Residue replacements in a nanobody designed against an archaeal SUI1 homolog

Target, archaeal protein translation factor SUI1 homolog: MSVEILDSILKGVFKEQQVIKIRVEKRKGHRDVTIITGFDTKDPELRKIVSELKSKLACGGTIKDDHVELQGDHRHKVKEFLIAKGFSESNILVE

Starting nanobody (VHH): EVQLVESGGGLVQPGGSLRLSCAASGVTFVTNIMGWFRQAPGKGREFVATHESIAFNGRTNYADSVKGRFTISRDNAGNSVYLQMNSLRAEDTAVYYCLFLLIPPDRPGEPDIYWGQGTQVTVSS

A model of the two together, with the target as the first chain:
Amino acid sequence: MSVEILDSILKGVFKEQQVIKIRVEKRKGHRDVTIITGFDTKDPELRKIVSELKSKLACGGTIKDDHVELQGDHRHKVKEFLIAKGFSESNILVE
Amino acid sequence: EVQLVESGGGLVQPGGSLRLSCAASGVTFVTNIMGWFRQAPGKGREFVATHESIAFNGRTNYADSVKGRFTISRDNAGNSVYLQMNSLRAEDTAVYYCLFLLIPPDRPGEPDIYWGQGTQVTVSS
């Protein structure tokens, strides 16, 4: 039965769940930038997620080598967005 | 209401290649795992490969029997999964089933499991 193999796959997922961290960085000119870490920035699925975020928040943003930047302080709105996408709240840290 | 449509099966000679596709519709959460199982005549359903969504770092897993020959990948939107099958052997002959595991955020230990209808792969001289 394939149930045992599926159970093994799910165990791996729970042991290695991704933690997404969201913080704000203050830049020159009193500008806030929301910084999101924890995603693999080389994963092409990230571009779709960031595009939806920018649209929902009506803000600019970009994917950097090891993090995502969004213009403004959107820490809590990003957390709400990720929860709506299925991320567990326990794996989202607002710093 | 996730629905899966597999394609890409067929008849191929040993050493040949095929690419399977599976498109998922009705997907609401990015917290999912897609993959492939296969079933040869008179045998049980056997794990082939999985690809986790970006929510789980896009990790891949393969059965030992296909490592180095098969590659699983996802499209940019994450709703389709592909299986590139190279160096095919007669023992790869099977019906290949797309798997979709939806991991709800409020019930992460209780995934919703969806199977495709299957696509036939036949490796014969």

The site spans the target's N-terminal helix, the stretch from Phe39 to Ile49, and the region around Phe87. Numbering is sequential along each chain, and residues belong to the binder unless assigned to the target. All structures and outcomes are computational estimates, not measurements. Each variant is made from, and compared with, the current lead, the best design so far.

Variant 1. In p.Ile54Leu/p.Phe56Leu/p.Leu101Ile/p.Pro111Tyr, the original CDR2 residue Ile54 nestles among target Phe39, Asp43, Glu45, Leu46 and Ile49, and Phe56 covers target Val13 and Gln17. In CDR3, Leu101 grazes target Leu6 and Leu10, and Pro111 meets the latter. The set is predicted to be strongly harmful. No reliable pose emerges, so contacts cannot explain why.

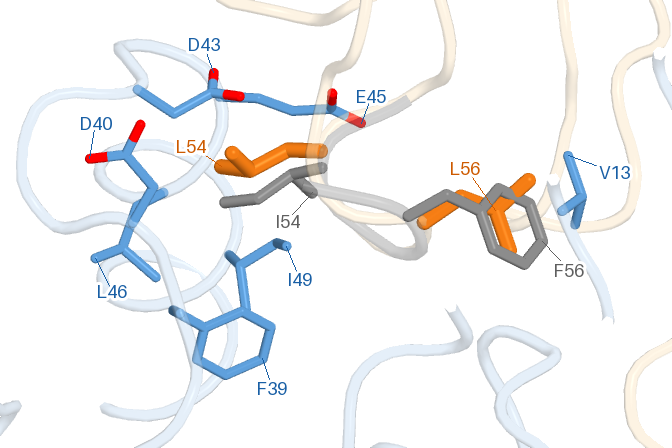
Replacements p.Ile54Leu/p.Phe56Leu overlaid on the earlier pose near target Val13 and Phe39, with old side chains gray, new ones orange and target residues blue. Only one of the repeated predictions is pictured each time, with dashes for its possible hydrogen bonds; the text counts only contacts that most of the models share.

Variant 2. Replacements p.Val30Tyr/p.Ile54Asn/p.Arg59Lys alter CDR1 Val30, which contacts target Lys85 and Phe87, Ile54 beside target Phe39, and CDR2 Arg59, salt-bridged to target Glu16. They are predicted to be very harmful. The binder's placement is uncertain; polar asparagine may suit the partly hydrophobic pocket around position 54 poorly.

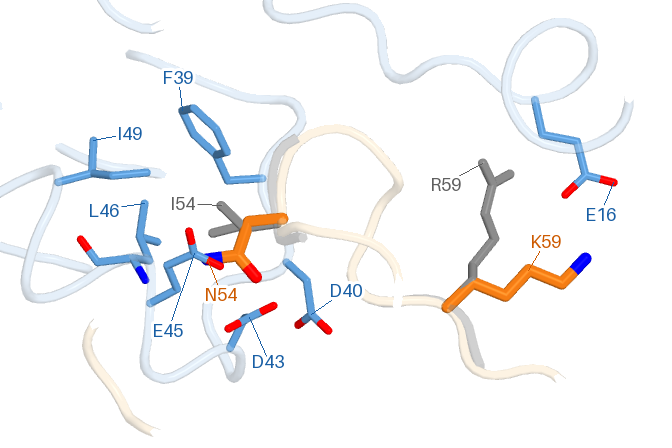
Overlay of p.Ile54Asn/p.Arg59Lys on the earlier pose, with target Glu16, Phe39 and Ile49.

Variant 3. Before p.Phe29Gln/p.Ile54Tyr/p.Gly58Leu, CDR1 Phe29 rests on target Lys85 and Gly86, Ile54 occupies its pocket, and CDR2 Gly58 skims target Asp43. A large harmful effect is predicted. No dependable complex results, perhaps because CDR2 cannot accommodate the added bulk.

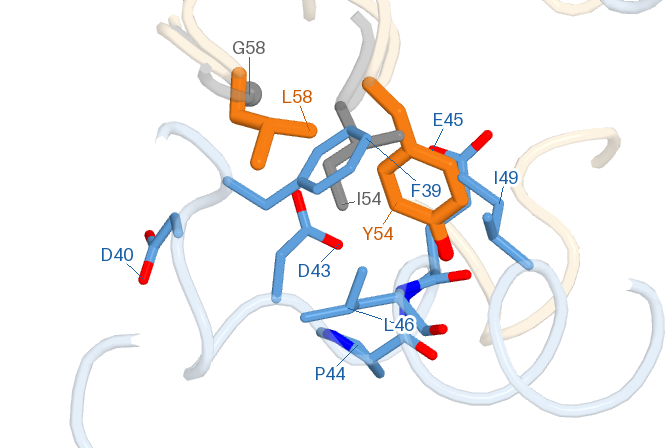
Overlay of p.Ile54Tyr/p.Gly58Leu on the earlier pose, with target Phe39 and Asp43.

Variant 4. The set p.Glu52Ser/p.Pro111Arg/p.Ile113Glu replaces CDR2 Glu52, lying against target Val13, and CDR3 Pro111 and Ile113, which touch target Leu10 and, faintly, Leu6. It is predicted to be helpful and becomes the current lead. Arg111 lies along target Leu6 and Leu10 and forms a salt bridge with target Asp7. Glu113 contacts target Leu6, while Ser52 only grazes target Val13. Ile103 gains target Phe14, and the Ile54 backbone replaces Asn57 in hydrogen bonding to target Gln18. Arginine plausibly suits this helix by combining an aliphatic stem with a charged tip, although its contribution is not isolated.

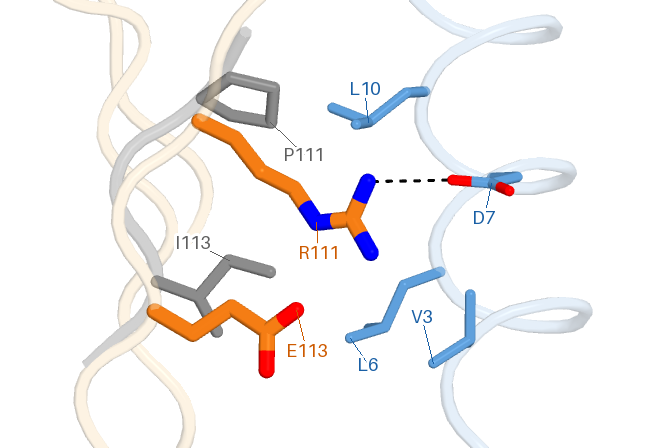
Replacements p.Pro111Arg/p.Ile113Glu beside target Leu6, Asp7 and Leu10.

Variant 5. With p.Val30Ser/p.Ile103Leu/p.Arg111Pro/p.Glu113Val, the affected contacts are those of Val30 with target Lys85 and Phe87, and of CDR3 with target Leu6, Asp7, Leu10 and Phe14. The predicted effect is harmful. Ser30 keeps only its backbone hydrogen bond to target Lys85, Val113 disengages, and the bonds to target Asp7 and Gln18 disappear. These losses probably outweigh new contacts from Leu103 to target Leu10 and Pro108 to target Phe14.

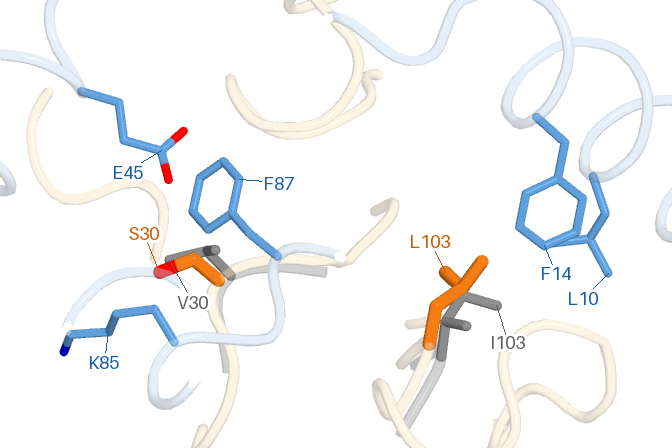
Replacements p.Val30Ser/p.Ile103Leu with target Leu10, Phe14, Lys85 and Phe87.

Variant 6. Before p.Ser53Thr/p.Phe56Trp/p.Arg59Ser/p.Pro105Arg, CDR2 Ser53 brushes target Glu45, Phe56 covers target Val13 and Gln17, Arg59 hydrogen-bonds to the target Gly12 backbone, and CDR3 Pro105 meets target Gly86. The combination is predicted to be severely harmful. Without a trustworthy pose, the cause remains unresolved.

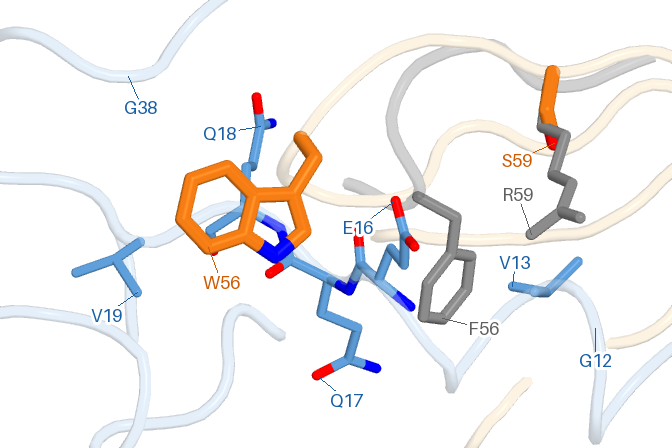
Overlay of p.Phe56Trp/p.Arg59Ser on the earlier pose, with target Gly12, Val13 and Gln17.

Variant 7. The pair p.Gly58Ser/p.Pro105Val replaces a glycine skimming target Asp43 and a proline against target Gly86. It is predicted to be harmful. Ser58 hydrogen-bonds to target Asp43, Val105 retains the proline's contact, and Asn57 regains its bond to target Gln18. These contacts do not explain the decline.

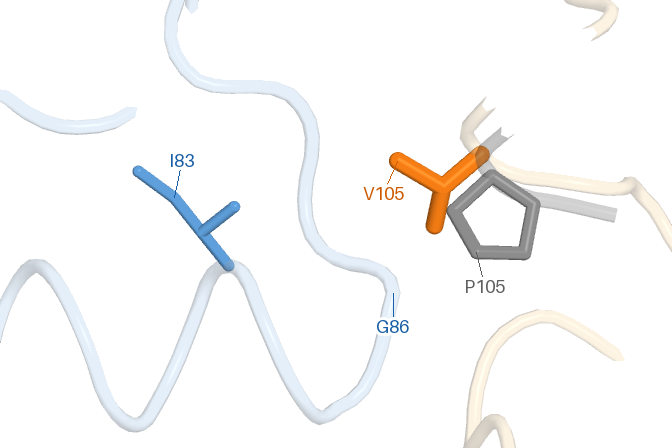
Replacement p.Pro105Val near target Ile83 and Gly86.

Variant 8. Replacements p.Ile33Asn/p.Asn57Asp/p.Glu113Phe affect CDR1 Ile33 on target Val13, CDR2 Asn57 at the edge of target Gln18, and Glu113 on target Leu6. Together they are predicted to be highly harmful. The pose is unresolved; placing a polar group against target Val13 is one possible cost.

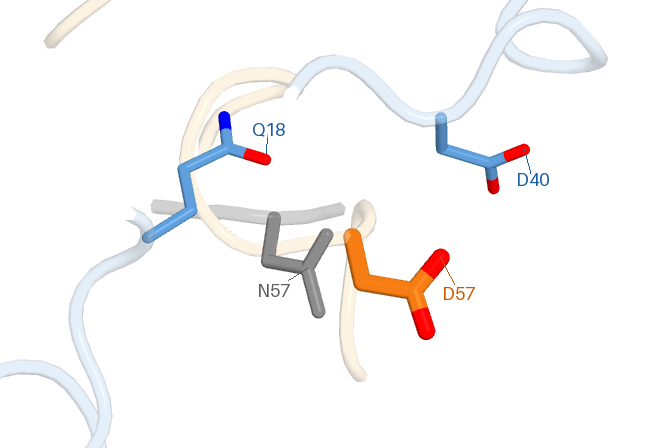
Overlay of p.Asn57Asp on the earlier pose, with target Gln18 and Asp40.

Variant 9. Before p.Thr28Asp/p.Ala55Gly/p.Phe56Tyr/p.Arg59Thr, CDR1 Thr28 grazes target Lys85, while in CDR2 Ala55 meets target Phe87, Phe56 target Val13 and Gln17, and Arg59 target Gly12. The predicted result is strongly harmful. Asp28 forms a salt bridge with target Lys85 but approaches target Glu52, and Gly55 barely reaches target Phe87. Tyr56 adds target Phe14, and Thr59 touches target Glu16. Charge repulsion and looser CDR2 packing may outweigh the gains.

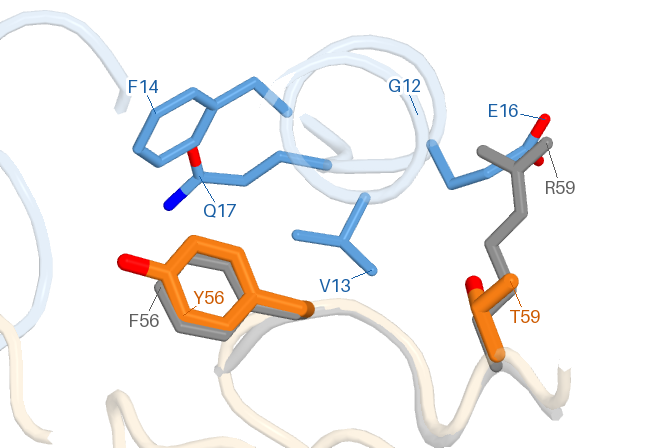
Replacements p.Phe56Tyr/p.Arg59Thr with target Val13, Phe14 and Glu16.

Variant 10. The set p.Ile33Val/p.Asn57Gly/p.Gly58Ser/p.Asp106Asn changes Ile33 on target Val13, Asn57 and Gly58 in marginal contact with target Gln18 and Asp43, and CDR3 Asp106, which lacks a steady partner. Predicted to be helpful, it becomes the current lead. Val33 retains target Val13, Ser58 hydrogen-bonds to target Asp43, and Ala55 takes over from Ile54 at target Gln18, bonding backbone to backbone. Since Ser58 also occurs in variant 7, its bond alone seems insufficient; flexible Gly57 may help the loop settle.

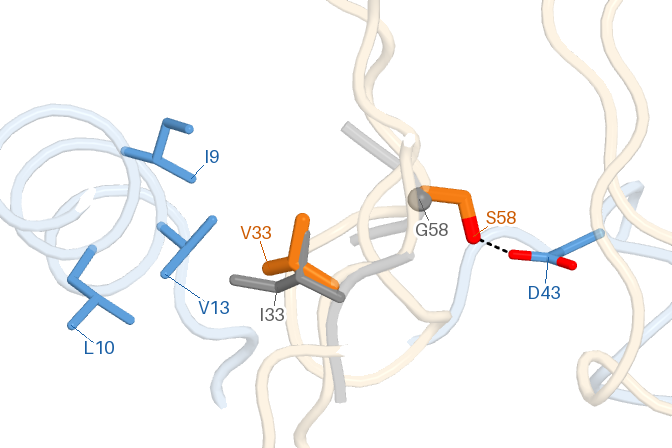
Replacements p.Ile33Val/p.Gly58Ser with target Ile9, Val13 and Asp43.

Variant 11. In p.Phe29Asp/p.Thr31Val/p.Phe56Trp/p.Ser58Thr, the outgoing CDR1 residues lie along target Lys85 to Phe87, Phe56 covers target Val13 and Gln17, and Ser58 bonds to target Asp43. This is predicted to be very harmful. No reliable placement is found; losing one aromatic ring and enlarging another may spoil the fit.

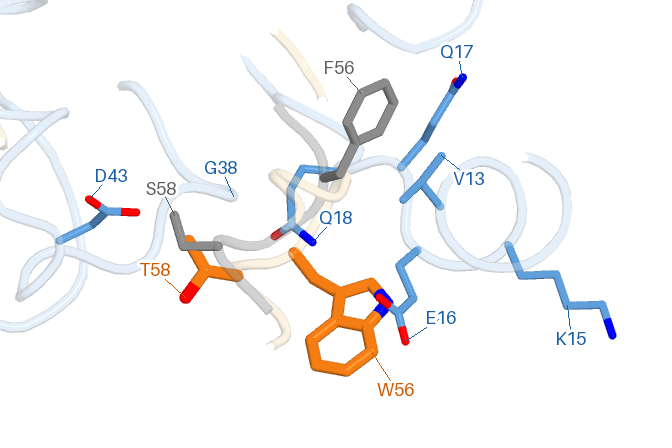
Overlay of p.Phe56Trp/p.Ser58Thr on the earlier pose, with target Val13, Gln17 and Asp43.

Variant 12. Replacements p.Thr28Asp/p.Leu101Trp/p.Arg111Val alter Thr28, grazing target Ala84 and Lys85, Leu101 on target Leu6, and Arg111 on target Leu6, Asp7 and Leu10. A harmful effect is predicted. Asp28 remains peripheral, Trp101 spans target Leu6, Ile9 and Leu10, and Val111 meets target Leu10 and Phe14. The added hydrophobic contact may not repay losing the salt bridge and the packing of Phe37 and Ile103 against target Ile5 and Leu10.

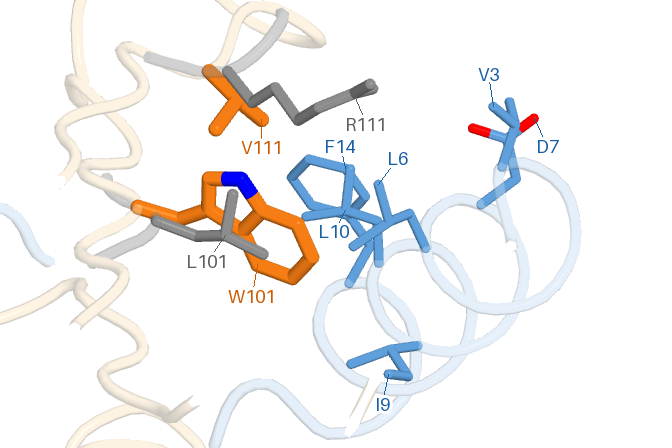
Replacements p.Leu101Trp/p.Arg111Val along target Leu6, Asp7 and Leu10.

Variant 13. Before p.Val30Tyr/p.Ile54Lys/p.Arg59Tyr, Val30 contacts target Lys85 and Phe87, Ile54 fills its pocket, and Arg59 pairs with target Glu16. The set is predicted to be severely harmful. Its pose is uncertain, but burying a charge at position 54 would probably be costly.

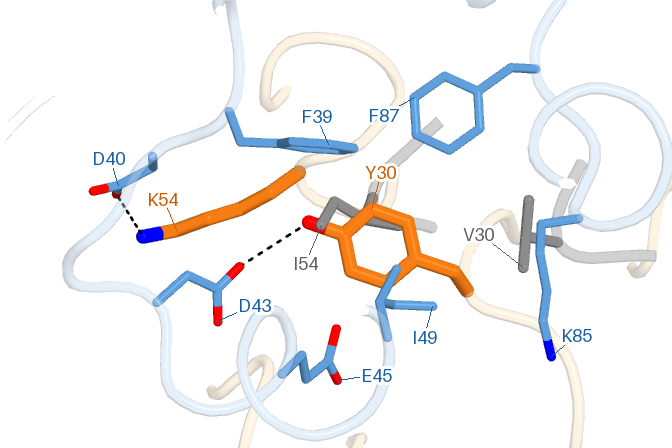
Replacements p.Val30Tyr/p.Ile54Lys with target Phe39, Ile49 and Phe87.

Variant 14. The CDR3 pair p.Pro104Asn/p.Pro105Val removes two prolines, the first without a steady contact and the second against target Gly86. It is predicted to be helpful and is carried forward. Asn104 remains unengaged, but Val105 now meets target Gln17 and Ser88, and Asn106 hydrogen-bonds to the latter. Phe29 gains target Ala84, and framework Asn76 forms a backbone hydrogen bond with target Glu45. Val105 stays on target Gly86 in variant 7, so removing both prolines may let the loop reposition.

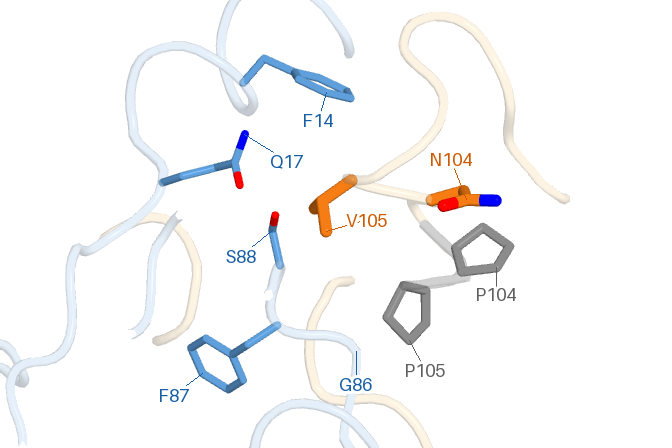
Replacements p.Pro104Asn/p.Pro105Val near target Gln17 and Ser88, with the old binder overlaid on the new pose.

Variant 15. The set p.Thr31His/p.Ile54Arg/p.Phe56Val/p.Asn106Val changes Thr31 on target Gly86, Ile54 in its pocket, Phe56 on target Val13 and Gln17, and Asn106, bonded to target Ser88. The predicted effect is highly harmful. No dependable pose remains, possibly because both large hydrophobic side chains of CDR2 are lost together.

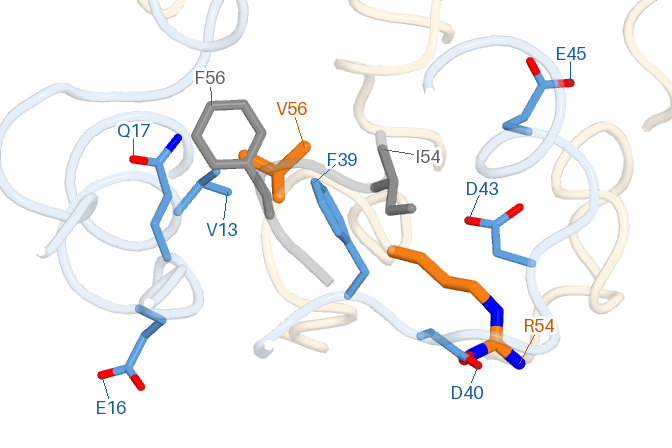
Replacements p.Ile54Arg/p.Phe56Val with target Val13, Gln17 and Phe39.

Variant 16. Before p.Ser58Asn/p.Arg59Gly, Ser58 hydrogen-bonds to target Asp43 and Arg59 leans on target Glu16. The pair is predicted to be strongly harmful. Asn58 preserves the bond, but Gly59 has no steady contact and Phe29 leaves target Ala84. Losing arginine is a plausible cause, as every variant replacing it fares badly.

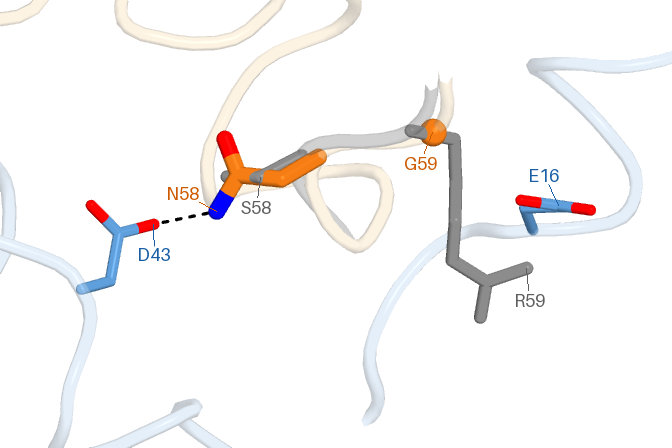
Replacements p.Ser58Asn/p.Arg59Gly beside target Glu16 and Asp43.

Variant 17. Replacements p.Ala55Leu/p.Arg111Asn affect Ala55, which contacts target Gln18 and Phe87, and Arg111 on target Leu6, Asp7 and Leu10. They are predicted to be very harmful. The complex is poorly defined; leucine may crowd target Phe87, and asparagine cannot form the salt bridge.

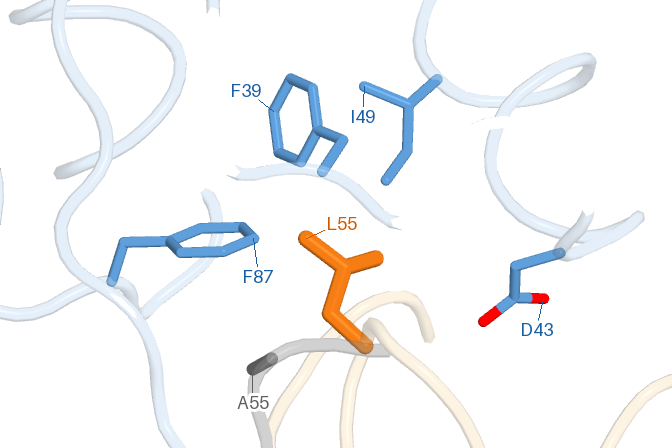
Replacement p.Ala55Leu among target Phe39, Ile49 and Phe87.

Variant 18. In p.Ile103Leu/p.Val105Ile/p.Pro108Ile/p.Arg111Pro, all in CDR3, the outgoing Ile103 touches target Leu10 and Val13, Val105 target Gln17 and Ser88, Pro108 target Phe14, and Arg111 target Leu6, Asp7 and Leu10. A large harmful effect is predicted. No reliable pose results; an altered loop shape and the missing salt bridge may both contribute.

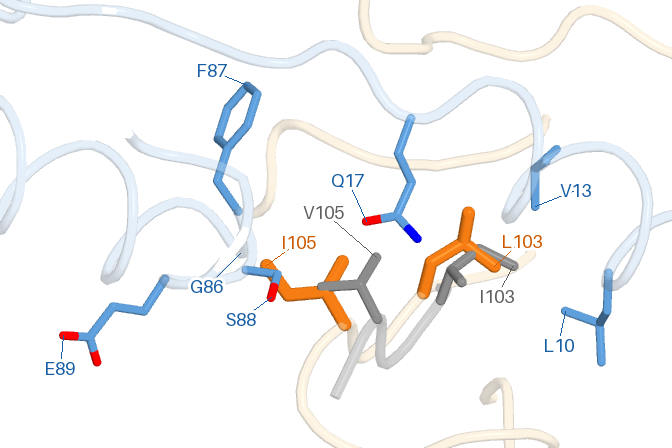
Overlay of p.Ile103Leu/p.Val105Ile on the earlier pose, with target Leu10, Gln17 and Ser88.

The best design overall is variant 14, which also carries the replacements of variants 4 and 10. It has a confidently modelled interface and is predicted to be far better than the starting nanobody.

Final sequence: EVQLVESGGGLVQPGGSLRLSCAASGVTFVTNVMGWFRQAPGKGREFVATHSSIAFGSRTNYADSVKGRFTISRDNAGNSVYLQMNSLRAEDTAVYYCLFLLINVNRPGERDEYWGQGTQVTVSS

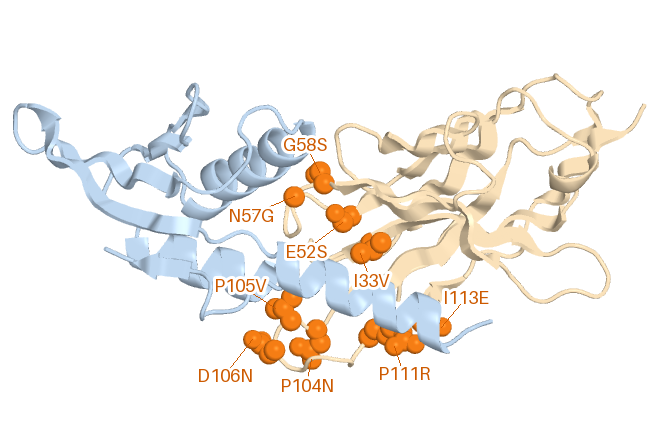
The final complex, with the target pale blue, the binder pale orange and side chains differing from the start as orange spheres.

The predictions favor a binder that combines closely fitted hydrophobic side chains with polar bonds around them, although no replacement is tested alone. In CDR2, they favor Ile54 among target Phe39, Leu46 and Ile49, small Ala55 against target Phe87, and Phe56 over target Val13 and Gln17. These are followed by flexible Gly57, Ser58 bonding to target Asp43, and long, basic Arg59 beside target Glu16. In CDR1, aromatic Phe29 and compact Val30 cover the region around target Lys85.

Along the target's N-terminal helix, the favored surface comprises nonpolar Val33, Leu101, Ile103 and Pro108 and framework Phe37 and Phe47, with Arg111 pairing with target Asp7. A CDR3 without prolines at 104 and 105 also reaches target Ser88. The predictions disfavor sets that replace Ile54, Phe56, Arg59 or Arg111, including conservative exchanges of the first three, and sets that add bulk at positions 30 or 55. An extra hydrogen bond or a larger hydrophobic contact does not by itself ensure a better predicted design.